Interviewer: The starting design is a 64-residue minibinder against an Ecp2 effector protein domain-containing protein from the Fusarium sambucinum species complex.

Target: MKLSLFLSAIGVSGTLADFTVFMTHHTSPATDFKNYQIHDATPRTWDEMKKMKRWAEKSDVSGSKVGVRCKGSGCGYMGPVRDIEQLEMHFTNNPLYHWTIYKDRNWGMYGRDGVKYGECEITTGNDFTVVSENDKVVGHRKFKCRTRFTAAQIASRN

Starting binder: VLDDMTDDELYDALLKVYKEPMEDEGVDTKSITLEGLQEYMRFHADMNDITEAEAVARVRAASQ

The predicted pose of the binder on its target:
Amino acid sequence: MKLSLFLSAIGVSGTLADFTVFMTHHTSPATDFKNYQIHDATPRTWDEMKKMKRWAEKSDVSGSKVGVRCKGSGCGYMGPVRDIEQLEMHFTNNPLYHWTIYKDRNWGMYGRDGVKYGECEITTGNDFTVVSENDKVVGHRKFKCRTRFTAAQIASRN
Amino acid sequence: VLDDMTDDELYDALLKVYKEPMEDEGVDTKSITLEGLQEYMRFHADMNDITEAEAVARVRAASQ
């Protein structure tokens, strides 16, 4: 039987969700930095943006090193998403929430166990811009991933 | 409320409190200015629903 399709093999009508992966650019008078967020819905306000954790891009996200590793010529903030070869997302030290999107596997999202946990696509939808008094965050949309896990489950600050 | 600290004392205290969360969010902690650290303290407080008074207390504790 198909163990990579445990969602269908279990016969549970699990809620399928999609979250969007953004690269986010945070600016203020004295700071300028980039990170990643995931959202179930594109944030419209500062308060909606700040509900979600943010992750640094790192060259290595193995072991206990949470963060996002990007490989390919598309990895720049404004880089073409189709030229991202891999996006490895180590969101928490729960191994269930450590996945890689592979261009050469049709944008499939795979866990460290080799199991497919979702399907991603390059999206053409909306970026976001949210502001507070002295800070601005611009989110540049990268991937939309269909999976059974929500951004809120993975990434809420609490 | 932190105006009784020298700039060097304030820089060191802010960095001690905020280096880990800054690195987790991709801030360059090697080149950040004192103004940048003060901005990050206020931003971090907003993001985590910490009052400014609590943020100041954490920094003052780190300077001791």

How does it sit?

Designer: Every structure and outcome here is a computed prediction, not a laboratory measurement. From the binder's first helix, Asp24 makes a backbone hydrogen bond with target Ala56, and Glu25 a salt bridge with target Arg54. Loop residue Val27 rests on target Phe33. Along the second helix, Glu39 meets the target's Ser28 to Thr31 loop, Phe43 lies against target His26, Trp46 and Arg54, and Asp46 and Met47 both reach target Lys50.

Interviewer: Would you expect mutating binder Glu39 to Ser to loosen its hold?

Designer: Yes, the predicted hold loosens greatly. Serine keeps the hydrogen bond to target Ser28, but loses the packing against Pro29 and Ala30 and the bonds to the backbone of Ala30 and Thr31. A new hydrogen bond from binder Asn48 to target Arg157 apparently cannot compensate.

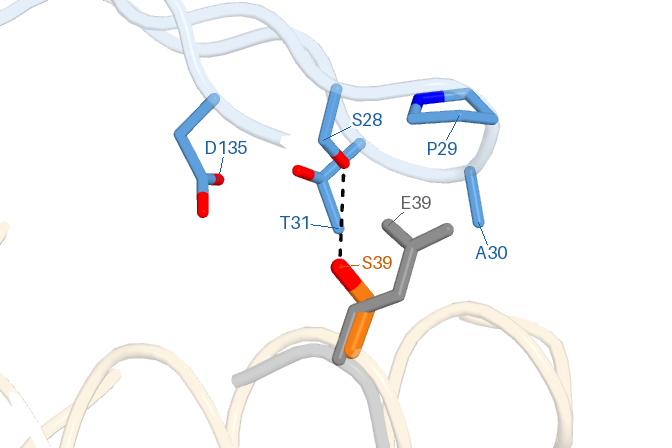
Binder Glu39 to Ser, with the old side chain gray, the new one orange, and target Ser28, Pro29, Ala30, Thr31 and Asp135 blue. Throughout, dashed lines are the polar contacts of just the one model drawn; the description keeps to bonds found in a majority of the models.

Interviewer: Is the Met47 to Gln variant a weaker or stronger partner?

Designer: Much weaker, by prediction. Methionine lies against target Met49, Lys50 and Arg157, whereas the glutamine variant cannot be placed reliably. A polar amide may be a poor match for the hydrocarbon parts of those side chains.

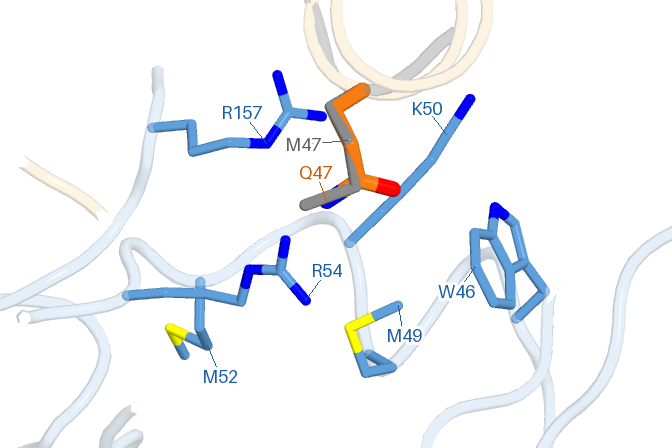
Binder Met47 to Gln, laid onto the baseline pose near target Met49, Lys50 and Arg157.

Interviewer: Verdict on Val27 to Phe?

Designer: Strongly detrimental to modelled binding. The ring still touches target Phe33 and adds Thr31, but binder Glu39 loses its contact with target Pro29 and its bond to the Thr31 backbone. The extra bulk seems to disturb the neighboring grip on that loop.

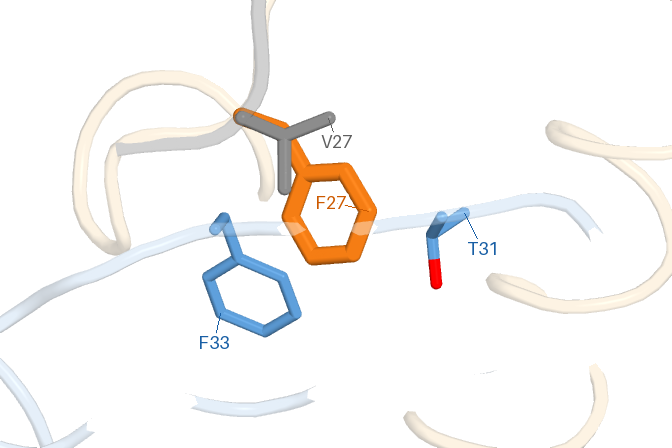
Binder Val27 to Phe beside target Thr31 and Phe33.

Interviewer: So if I introduce Phe43 to Glu, does binding go down?

Designer: Yes, it is predicted to drop sharply, and no dependable pose emerges. Phenylalanine offers a broad, flat face to target His26, Trp46 and Arg54. A carboxylate probably cannot replace that, even with an arginine nearby.

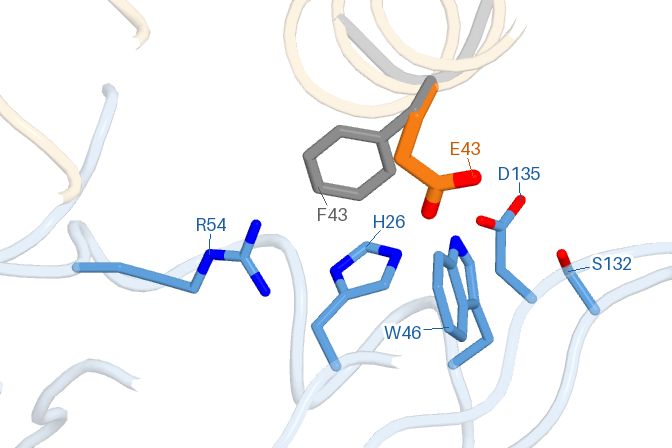
Binder Phe43 to Glu, laid onto the baseline pose near target His26, Trp46 and Arg54.

Interviewer: Should Glu39 to Tyr be avoided?

Designer: Yes, computed binding falls steeply, and the binder's placement becomes uncertain. Glutamate hydrogen-bonds to target Ser28 and the backbone of Ala30 and Thr31. A bulky phenol is unlikely to reproduce that arrangement.

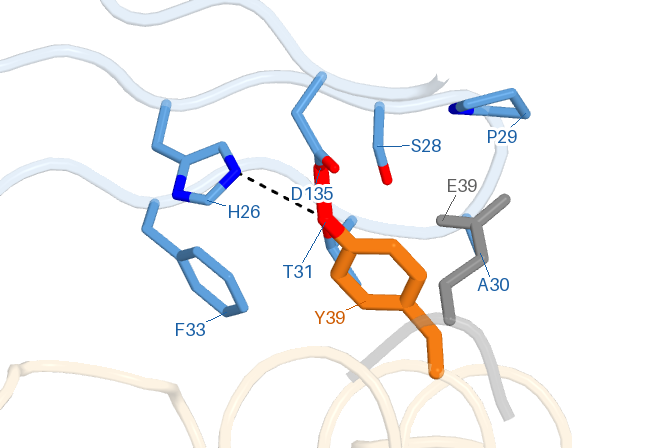
Binder Glu39 to Tyr beside target Ser28, Pro29, Ala30 and Thr31.

Interviewer: For Phe43 to Asp, which way does binding move, if at all?

Designer: Far downward in the prediction, with no trustworthy complex to inspect. Aspartate is short and charged, so it presumably leaves bare the surface that the ring covers on target His26, Trp46 and Arg54.

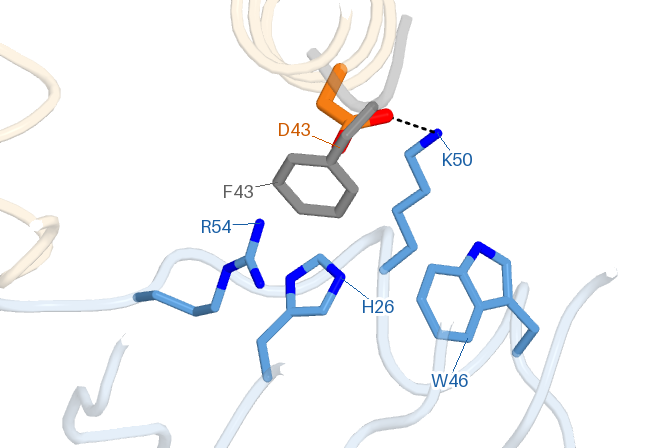
Binder Phe43 to Asp with target His26, Trp46, Lys50 and Arg54.

Interviewer: Would you expect Glu25 to Val to loosen the hold?

Designer: Yes, the modelled hold is far looser and the pose unresolved. Glutamate lies along target Arg54 and pairs with its charge, while its backbone bonds to target Asn35. Valine cannot form the salt bridge and is less comfortable in a helix; either could matter.

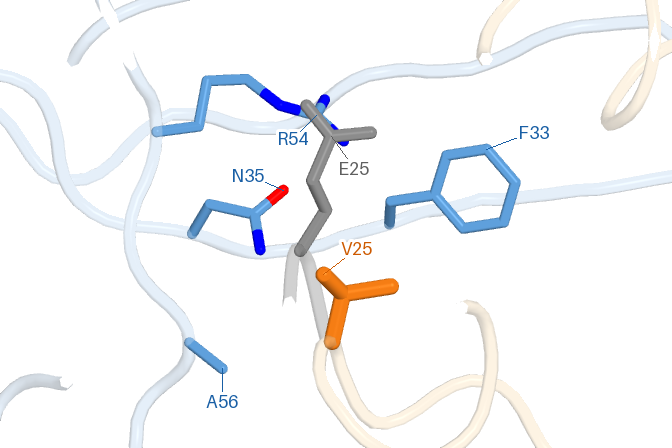
Binder Glu25 to Val near target Phe33, Asn35, Arg54 and Ala56.

Interviewer: Does Phe43 to Tyr make a weaker or stronger partner?

Designer: A much weaker one is predicted. Only a hydroxyl is added to the ring facing target His26, Trp46 and Arg54, yet no reliable arrangement results, so the contacts cannot say why. The starting design is still the baseline.

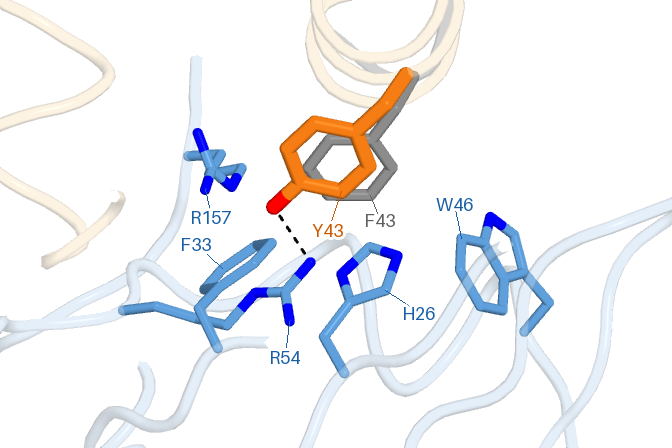
Binder Phe43 to Tyr among target His26, Phe33, Trp46, Arg54 and Arg157.

Interviewer: Verdict on Glu39 to Asp?

Designer: Beneficial for predicted binding, and it becomes the baseline. Aspartate keeps the hydrogen bonds to target Ser28 and the Ala30 backbone and now also nestles against Ser28, while giving up Pro29 and the Thr31 backbone. A shorter, less flexible arm may present the carboxylate to this loop at lower cost.

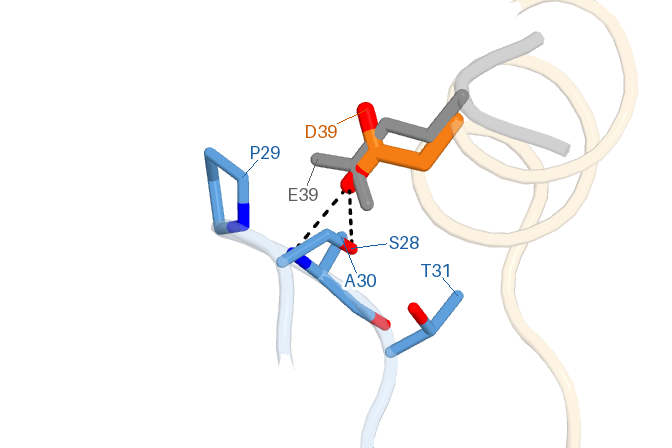
Binder Glu39 to Asp beside target Ser28, Pro29, Ala30 and Thr31.

Interviewer: If I now introduce Gly36 to Glu, does binding go down?

Designer: Yes, a large drop is expected. Glycine grazes target Ala30 and Thr31, and glutamate only brushes Ala30. Binder Glu35 gains contact with target Ala30, and binder Asp39 bonds to Thr31 but loses its packing against Ser28. Binder Asp46 also comes close to target Asp135, so a shifted fit and repulsion between like charges may be responsible.

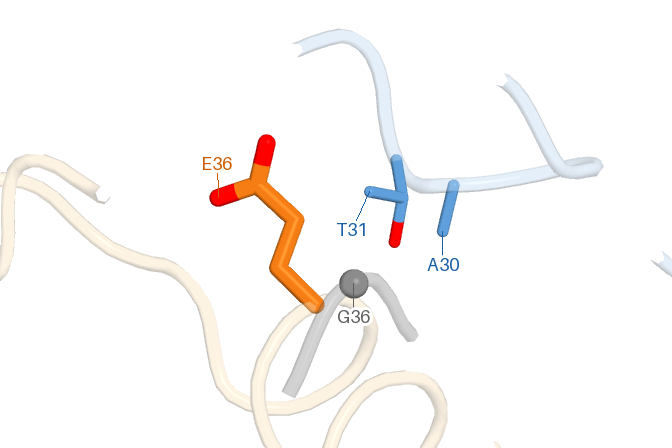
Binder Gly36 to Glu next to target Ala30 and Thr31.

Interviewer: Should Phe43 to Tyr be avoided on the Asp39 baseline?

Designer: Not necessarily; here it is predicted to be about neutral. The ring stays against target His26 and Trp46 and trades packing on Arg54 for a hydrogen bond, while binder Glu25 loses its salt bridge to that arginine. Those changes may cancel, and Phe43 stays. The same mutation is very costly alongside Glu39, so tolerance depends on the rest of the binder.

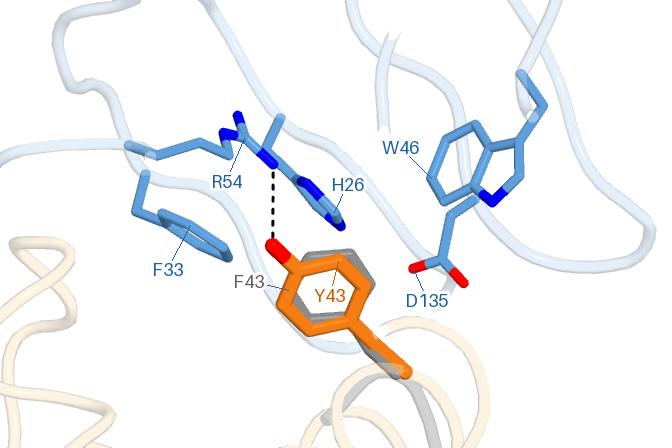
Binder Phe43 to Tyr among target His26, Phe33, Trp46, Arg54 and Asp135.

Interviewer: For Asp24 to Glu, what is the direction of any change?

Designer: There is essentially none in computed binding, and Asp24 is retained. Both residues bond to target Ala56 backbone to backbone, which plausibly makes side-chain length unimportant.

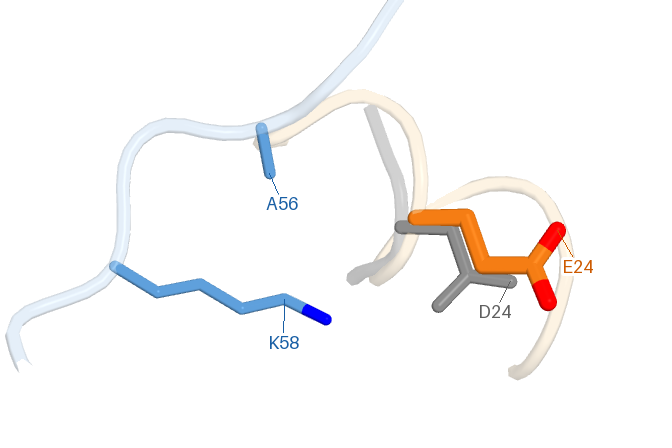
Binder Asp24 to Glu near target Ala56 and Lys58.

Interviewer: Would you expect Met47 to Ala to loosen the hold?

Designer: No, the predicted hold tightens, and Ala47 joins Asp39 in the baseline. Before this mutation, methionine leans on target Lys50 and its backbone bonds to Arg157. Alanine sits against Arg157 instead. Binder Glu25 gains a salt bridge to that arginine and binder Asp46 packs against Lys50, though binder Asp49 loses its salt bridge to the lysine. A small nonpolar residue may let these long target side chains settle better, room that glutamine would not offer.

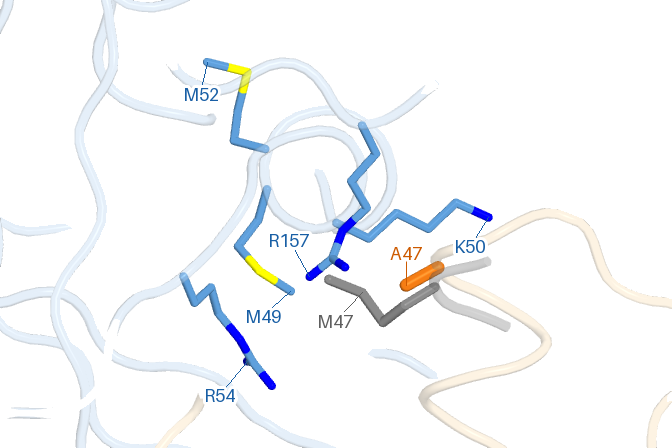
Binder Met47 to Ala with target Met49, Lys50, Met52, Arg54 and Arg157.

Interviewer: Is the Thr33 to Ser variant a weaker or stronger partner?

Designer: Apparently neither, as modelled. Either side chain in this binder loop only skims target Ala30. Binder Arg42 picks up a contact with target Asn134 without evident benefit, so the baseline keeps threonine.

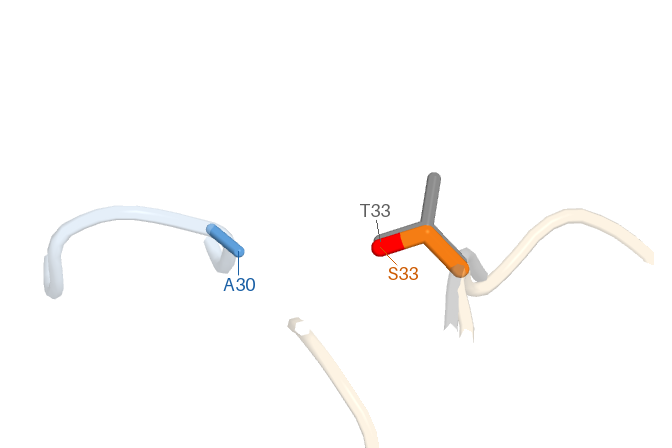
Binder Thr33 to Ser beside target Ala30.

Interviewer: Verdict on Arg42 to Gln?

Designer: Highly detrimental in the prediction, with no convincing pose. The contacts do not explain it, since the arginine has no consistent partner on the target. Its positive charge might complement nearby target Glu133 or stabilize the acidic binder, but that is conjecture.

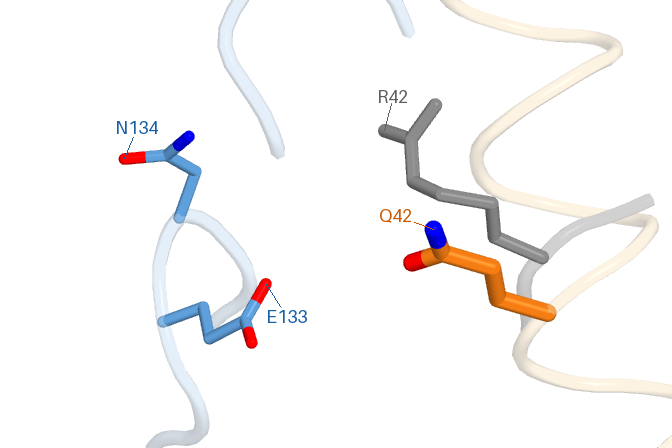
Binder Arg42 to Gln near target Glu133 and Asn134.

Interviewer: If I introduce Asp39 to Ser, does binding go down?

Designer: Yes, predicted binding drops a long way. Aspartate's hydrogen bonds to target Ser28 and the Ala30 backbone give way to glancing contacts with Ser28, Ala30, Thr31 and Asp135. Shortness alone seems insufficient without the carboxylate.

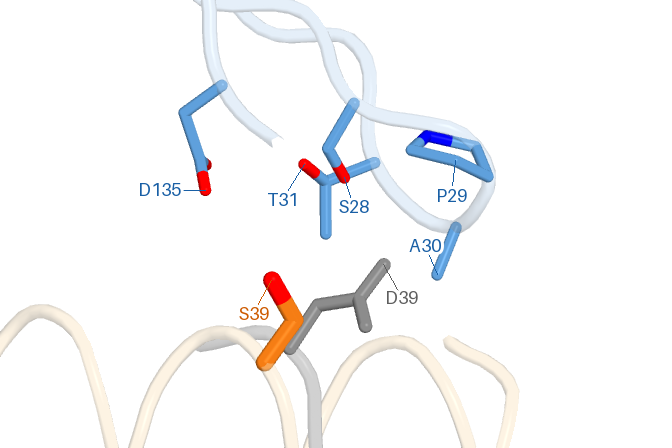
Binder Asp39 to Ser beside target Ser28, Pro29, Ala30, Thr31 and Asp135.

Interviewer: Should Asp46 to Tyr be avoided?

Designer: Yes, expected binding is far poorer, and the binder has no clear placement. Aspartate hydrogen-bonds to target Trp46 and holds target Lys50 through a salt bridge, packing and a backbone hydrogen bond. Tyrosine removes the charge and probably crowds the site.

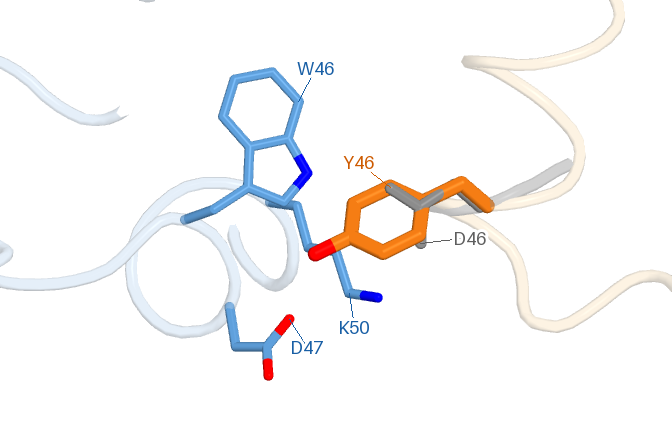
Binder Asp46 to Tyr, laid onto the baseline pose near target Trp46, Asp47 and Lys50.

Interviewer: Which design is best overall?

Designer: The one carrying Glu39 to Asp and Met47 to Ala. It is predicted to bind far better than the start, with a confidently modelled interface.

Its sequence: VLDDMTDDELYDALLKVYKEPMEDEGVDTKSITLEGLQDYMRFHADANDITEAEAVARVRAASQ

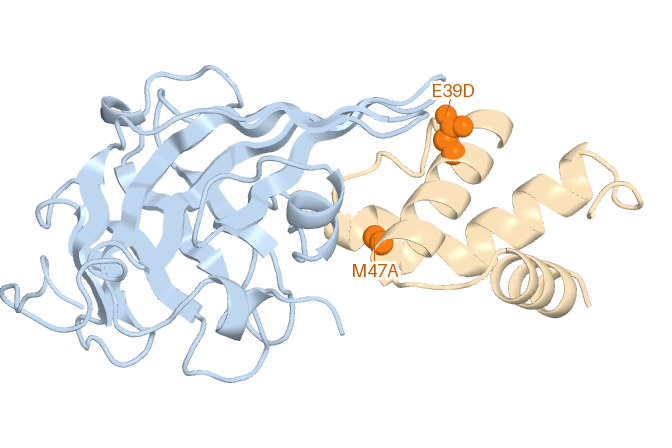
The final complex, with the target pale blue, the binder pale orange, and the side chains from Glu39 to Asp and Met47 to Ala as orange spheres.

Interviewer: What does this target want from a binder?

Designer: The predictions favor an aromatic ring surrounded by well-placed acids. Binder Phe43 covers target His26, Trp46 and Arg54, while binder Val27 and Tyr40 rest on target Phe33. Among the binder's acids, Asp39 grips the target loop at Ser28 and Ala30, Asp46 engages target Trp46 and Lys50, and Glu25 pairs with target Arg54 and Arg157. Small, nonpolar alanine is preferred at binder position 47, and Arg42 is worth keeping although its role is unclear.

Conservative changes at binder positions 24 and 33 look tolerable, as does tyrosine at 43 with Asp39, but not with Glu39. The predictions argue against acids at 43, serine or tyrosine at 39, glutamine at 42 or 47, valine at 25, glutamate in place of Gly36, and the bulky rings tried at 27 and 46.